The target is the cyanophage baseplate Pam3 plug gp18 domain-containing protein.

Target sequence: MLYLPIDKGLIPYTFQTTIGGEDFEFTVKYNARFDFFTMDISKNGQKVMNGDKIVYGRALFETIPDDAAIPKYPITPLSLSGPVERVGWKELSVNVFLVIGDPNG

Starting binder sequence: GYEDAIEYYKNEAKRDDLSKEEFRELALDLVAYMDDEMFRELKKKAYKKIFKAKTKEEFKKLLFELAEEFLKVLKEAEK

Predicted structure:
């Protein structure tokens, strides 16, 4: 299983990774008031999207119409032990991971 | 829930002591929090508006207006 590792102790932080041969820059943030995480995505030094919420079972950045601006493999928050209702502090990197690849075919 | 978050962000839009970047981040956080399918179309419009805005006053106004628009969608869905 391929996934983006997130270190909650470092949040907020920015990291670079290669997905499908393309380089992306991600920033992970946490909203403690409402207990949710967001991701920013940049490609080629250009911010593509700020603040996409990490929602169980929903591919990140799906609202961006320009497919060339986002990874060609979807990144989907999924649980190894079955569905969960939310992705908060207690779930992320514990039983919910940002899985790289098409979970739906 | 959603109504509590909407009220919080609408109140933040009334502050006079925030920077341009702070209003922009609040607008992004509001839009991110509203993750139910009923908000999908409004979220798309909201991201476009946030990307186009450039000044503190624009982000402040946008935060307030988005909070009101999300509330309208929420209340319509509860009928």
């Amino acid at each position: 299983m391929l996934y983006l590792p997130i270190d909650k102790g470092l949040i907020p932080y920015t990291f670079q990774t290669t997905i499908g041969g393309e380089d992306f820059e991600f920033t992970v943030k946490y909203n403690a008031r409402f207990d949710f995480f967001t991701m920013d995505i940049s490609k080629n030094g250009q911010k593509v999207m700020n603040g996409d919420k990490i929602v169980y079972g929903r591919a990140l950045f799906e609202t961006i119409p320009d497919d060339a601006a986002i990874p060609k493999y979807p990144i989907t928050p999924l649980s190894l032990s079955g569905p969960v209702e939310r992705v908060g502090w207690k779930e992320l990197s514990v039983n919910v991971f940002l899985v790289i690849g098409d979970p739906n075919g | 829930g959603y109504e509590d978050a909407i009220e919080y962000y609408k109140n933040e839009a009334k502050r006079d002591d925030l920077s341009k970047e702070e209003f922009r981040e609040l607008a992004l956080d509001l839009v991110a929090y509203m993750d139910d399918e009923m908000f999908r179309e409004l979220k798309k419009k909201a991201y476009k508006k946030i990307f186009k805005a450039k000044t503190k006053e624009e982000f402040k106004k946008l935060l307030f207006e988005l909070a009101e628009e999300f509330l309208k969608v929420l209340k319509e869905a509860e009928k």

All structures and binding effects described here are computed predictions, and none has been tested experimentally.

## Step 1: A5Q

Predicted affinity decreased with A5Q. Ala5, on the binder's first helix, had rested against the target's Phe34, and the glutamine variant could not be placed reliably on the target. A longer, polar side chain may fit poorly beside that ring. The starting design remained the baseline.

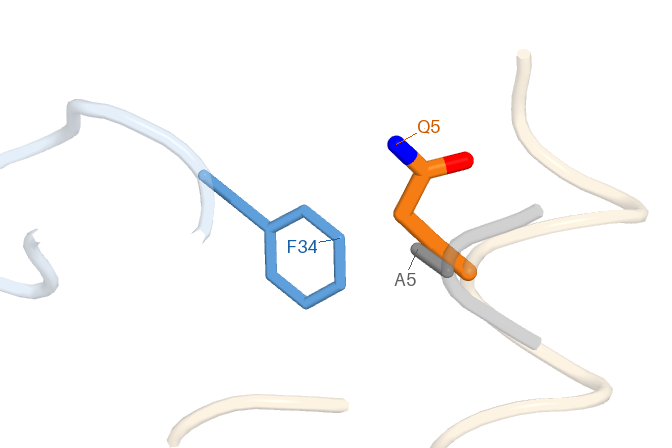
A5Q beside target Phe34, with the old side chain in gray, the new one in orange and target residues in blue. These views use one predicted model apiece and draw its polar contacts as dashes; the text follows the consensus of the predictions, so the two can differ.

## Step 2: Y8Q/F51K

Y8Q/F51K was expected to be a weaker binder. Tyr8 had lain against the target's Arg33 and Phe34, and Phe51, on the third helix, against its Val48 and Met49. Exchanging both rings for polar side chains left no dependable model of the complex, though either substitution could have been responsible.

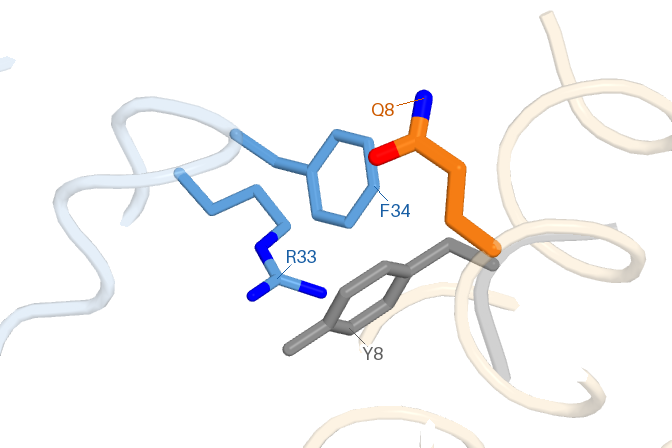
Y8Q with target Arg33 and Phe34.

## Step 3: D35Q/R40N

D35Q/R40N brought a large predicted loss, and the binding mode became uncertain. Asp35, in a binder loop, had formed a salt bridge with the target's Lys53, touched its Val55 and made a backbone hydrogen bond to its Arg58. Arg40 had no consistent target contact. Both substitutions removed a charge, and their effects could not be separated.

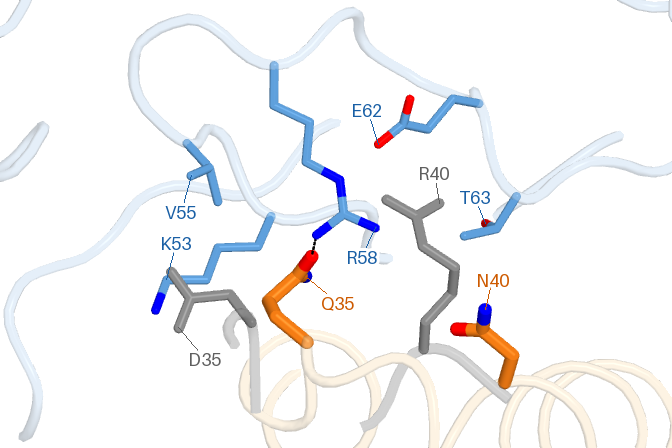
D35Q/R40N with target Lys53, Val55, Arg58, Glu62 and Thr63.

## Step 4: Y33I

With Y33I, predicted affinity was higher. Isoleucine, on the second helix, met the same target residues as tyrosine had, Phe34 and Phe36. A smaller, fully nonpolar side chain perhaps settled more comfortably against those rings. This design became the baseline.

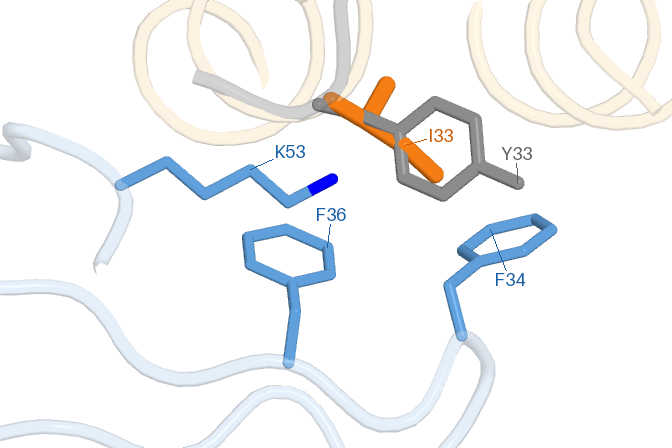
Y33I with target Phe34, Phe36 and Lys53.

## Step 5: A32R

Predicted affinity fell sharply with A32R. Ala32 had sat against the target's Phe36, and with arginine there, no reliable bound arrangement emerged. The second helix probably lay too close to the target to admit a long side chain.

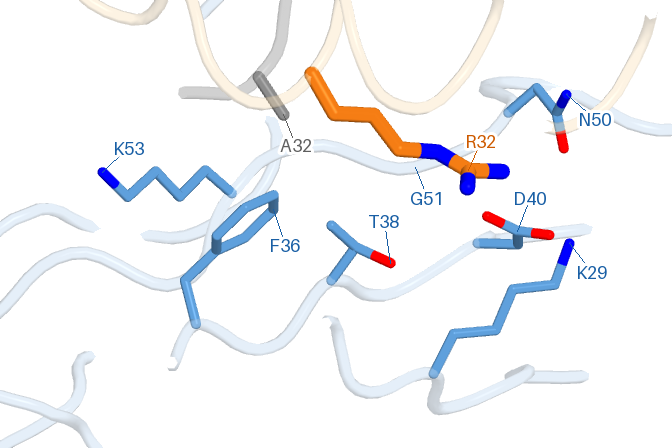
A32R amid target residues including Phe36, Thr38 and Lys53.

## Step 6: D35S

D35S left predicted affinity about the same. Serine replaced the salt bridge to the target's Lys53 with a hydrogen bond, and its backbone bonded to the target's Arg58. Elsewhere, binder Asp29 lost its hydrogen bond to target Asn31. A negative charge thus seemed dispensable at position 35, but the baseline kept its aspartate.

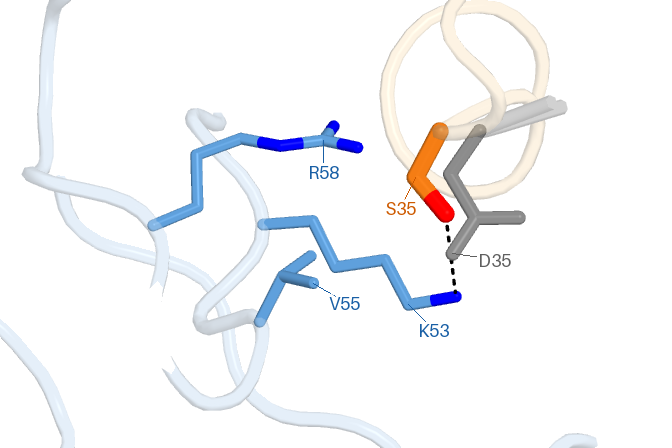
D35S with target Lys53, Val55 and Arg58.

## Step 7: A5M

A5M gave a predicted loss. Methionine still touched the target's Phe34, as alanine had. Since this nonpolar replacement also fell short, size looked a likelier problem than polarity at position 5.

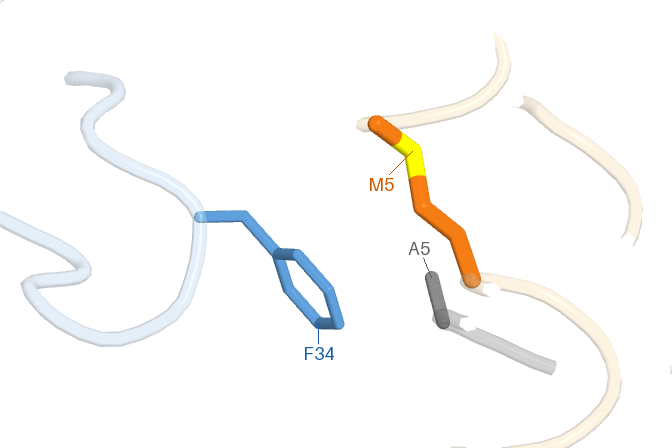
A5M beside target Phe34.

## Step 8: I33M/F51L

Predicted affinity increased with I33M/F51L. Met33 kept the contacts with the target's Phe34 and Phe36, where a flexible, sulfur-containing chain could mold itself to the rings. Position 51 had no lasting target contact either before or after. Meanwhile, binder Tyr47 gained a hydrogen bond to the backbone of target Asn50. Neither substitution could be credited alone, and both entered the baseline.

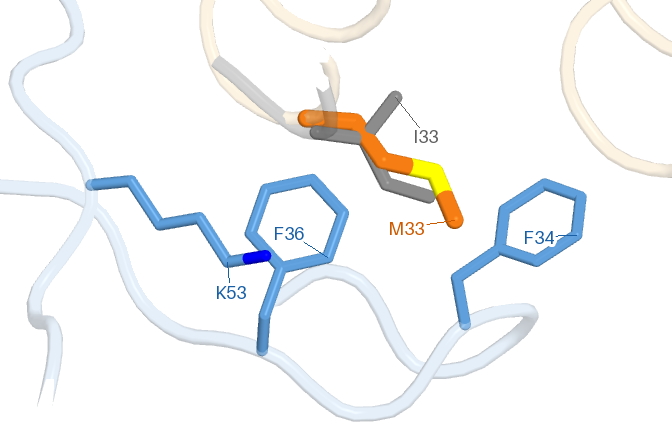
I33M with target Phe34, Phe36 and Lys53.

## Step 9: L28Q/D35W

L28Q/D35W was expected to be a much weaker binder. Gln28 kept leucine's contact with the target's Asn50 and added a hydrogen bond to it, while Trp35 leaned on the target's Lys53 without the salt bridge. Binder Tyr8 gained a hydrogen bond to target Arg33, and binder Asp29 met target Phe36, but Tyr47 lost its bond to the Asn50 backbone. The new contacts evidently did not make up for what the pair cost.

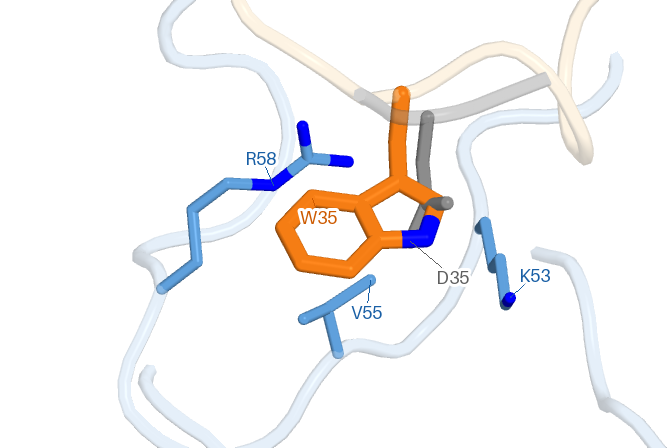
D35W with target Lys53, Val55 and Arg58.

## Step 10: Y47R

Y47R produced a predicted gain. Like tyrosine, arginine lay against the target's Met49 and hydrogen-bonded to the backbone of its Asn50, but it also reached the backbone of Gly51. Its broad guanidinium group can donate hydrogen bonds to neighboring carbonyls, which plausibly suited this target loop. Arg47 joined the baseline.

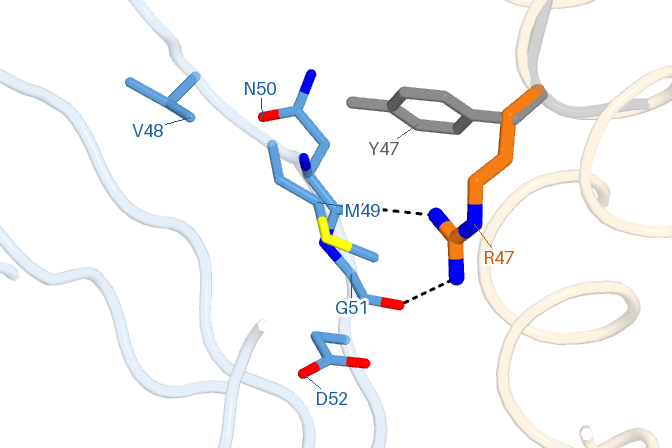
Y47R with target Val48, Met49, Asn50, Gly51 and Asp52.

## Step 11: A5L

Predicted affinity was far lower with A5L. Leucine retained alanine's contact with the target's Phe34, so no missing partner explained the result. As with glutamine and methionine, the added bulk may have kept the first helix from seating well.

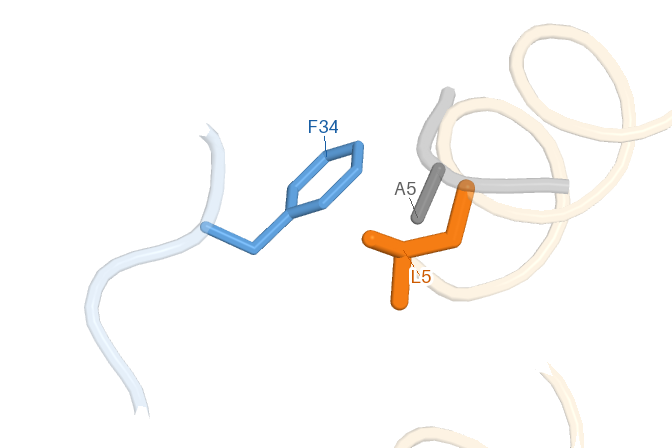
A5L beside target Phe34.

## Step 12: L28K

L28K caused a steep decrease in predicted affinity. Lysine still touched the target's Asn50, as leucine had, but brought a positive charge close to the target's Lys29. Repulsion probably contributed, perhaps along with the loss of leucine's nonpolar surface.

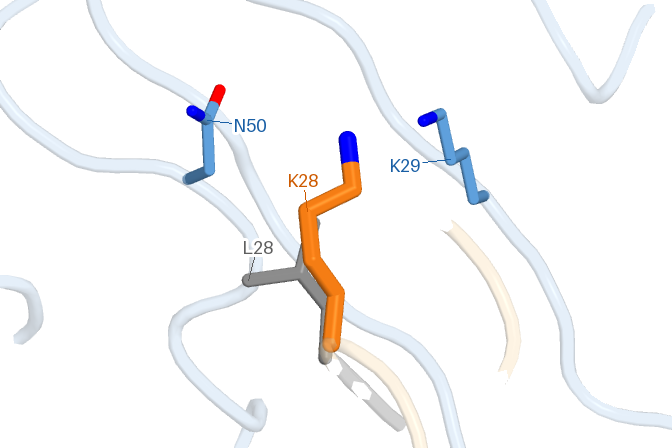
L28K with target Lys29 and Asn50.

## Step 13: R24H/A32L

For R24H/A32L, the predicted loss was large. Arg24 had only grazed the target's Asn50, while Ala32 had lightly brushed its Phe36, Thr38, Gly51 and Lys53. The variant could not be positioned with confidence. Crowding at position 32 would agree with step 5, although a role for His24 could not be excluded.

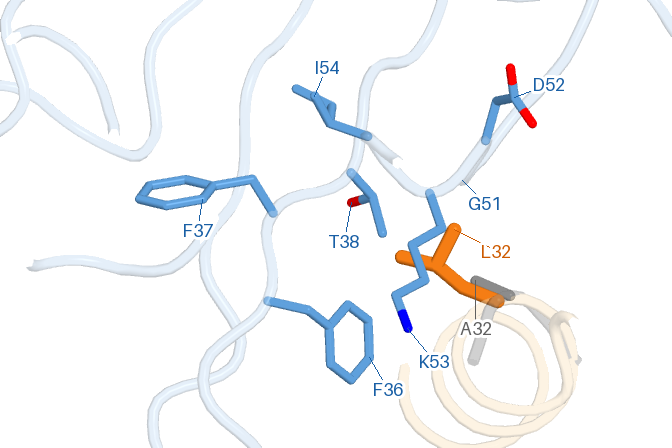
A32L, laid onto the earlier design's pose, amid target residues including Phe36, Thr38, Gly51 and Lys53.

## Step 14: A32M/R47H

Predicted affinity dropped substantially with A32M/R47H, and no trustworthy complex was obtained. Methionine added bulk where alanine had been ringed by target residues. Histidine was probably too short to reproduce Arg47's bonds to the backbone of target Asn50 and Gly51. Either could account for the result.

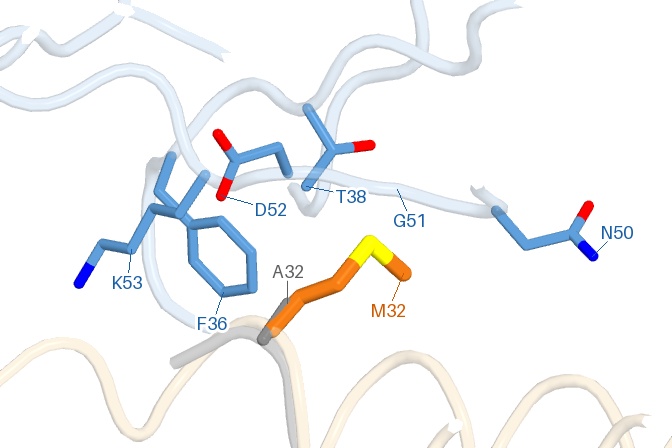
A32M amid target residues including Phe36, Thr38, Gly51 and Lys53.

## Step 15: Y8I

Y8I was expected to bind much more weakly. Isoleucine touched the target's Arg33 and Phe34, just as tyrosine had, so the difference presumably lay in the quality of the fit. A flat ring can lie along arginine and phenylalanine side chains in a way that a short, branched group cannot.

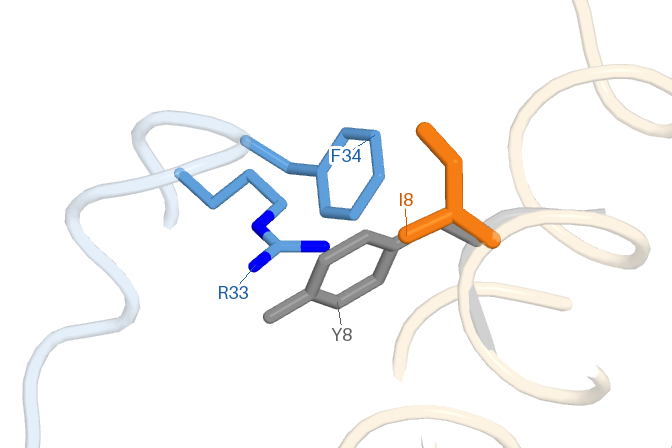
Y8I with target Arg33 and Phe34.

## Step 16: R47K

R47K led to a large predicted loss. Arginine had rested on the target's Met49 and bonded to the Asn50 and Gly51 backbone, whereas the lysine variant had no well-defined placement. Because the charge was preserved, arginine's shape and spread of hydrogen bond donors were probably what mattered.

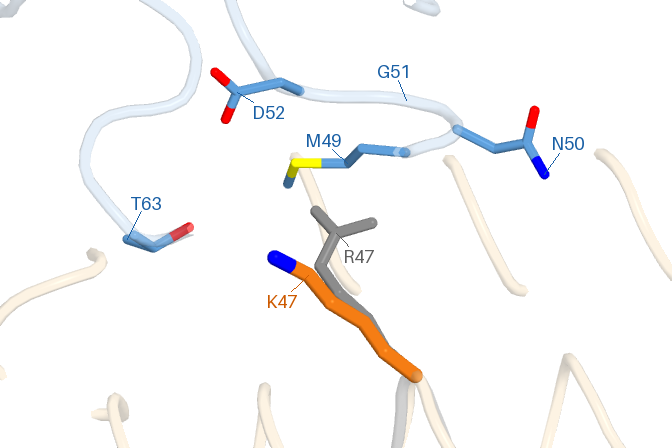
R47K, laid onto the earlier design's pose, with target residues including Met49, Asn50 and Gly51.

## Step 17: A5V/R24S

With A5V/R24S, predicted affinity was much lower. Valine kept the contact with the target's Phe34, while serine gave up Arg24's faint touch on its Asn50. The result matched the other enlargements of Ala5, but Ser24 may have contributed too.

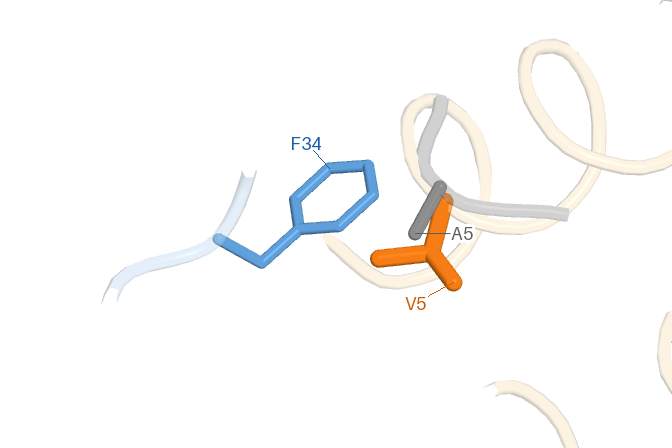
A5V beside target Phe34.

## What this target wants

The best design came from step 10 and carried Y33M/Y47R/F51L. Its complex was modeled with confidence, and its predicted affinity was far higher than the starting design's.

Final binder sequence: GYEDAIEYYKNEAKRDDLSKEEFRELALDLVAMMDDEMFRELKKKARKKILKAKTKEEFKKLLFELAEEFLKVLKEAEK

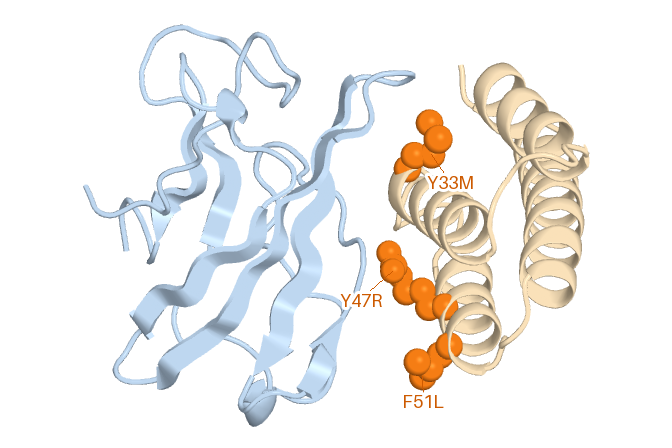
The final complex, with the target in pale blue, the binder in pale orange and side chains that differ from the start as orange spheres.

The predictions favored a close fit around the target's Phe34 and Phe36. Binder Ala5, Tyr8, Tyr9 and Met33 gathered around Phe34, with Met33 also covering Phe36 and Tyr8 meeting target Arg33. The preferred side chains were small at position 5, aromatic at 8, and nonpolar but slimmer than tyrosine at 33. Along the target's Met49, Asn50 and Gly51, the models favored leucine at binder position 28 and arginine at 47, where it could bond to the backbone.

Polar contacts completed the interface: binder Tyr9 and Asp29 hydrogen-bonded to target Asn31, and binder Glu25 and Asp36 formed salt bridges with target Lys29 and Arg58, respectively. Those binder positions were never varied, so their importance remained an inference.

The predictions argued against enlarging Ala5 or Ala32, removing the ring of Tyr8, placing a positive charge at position 28 near the target's Lys29, and treating lysine as a stand-in for Arg47.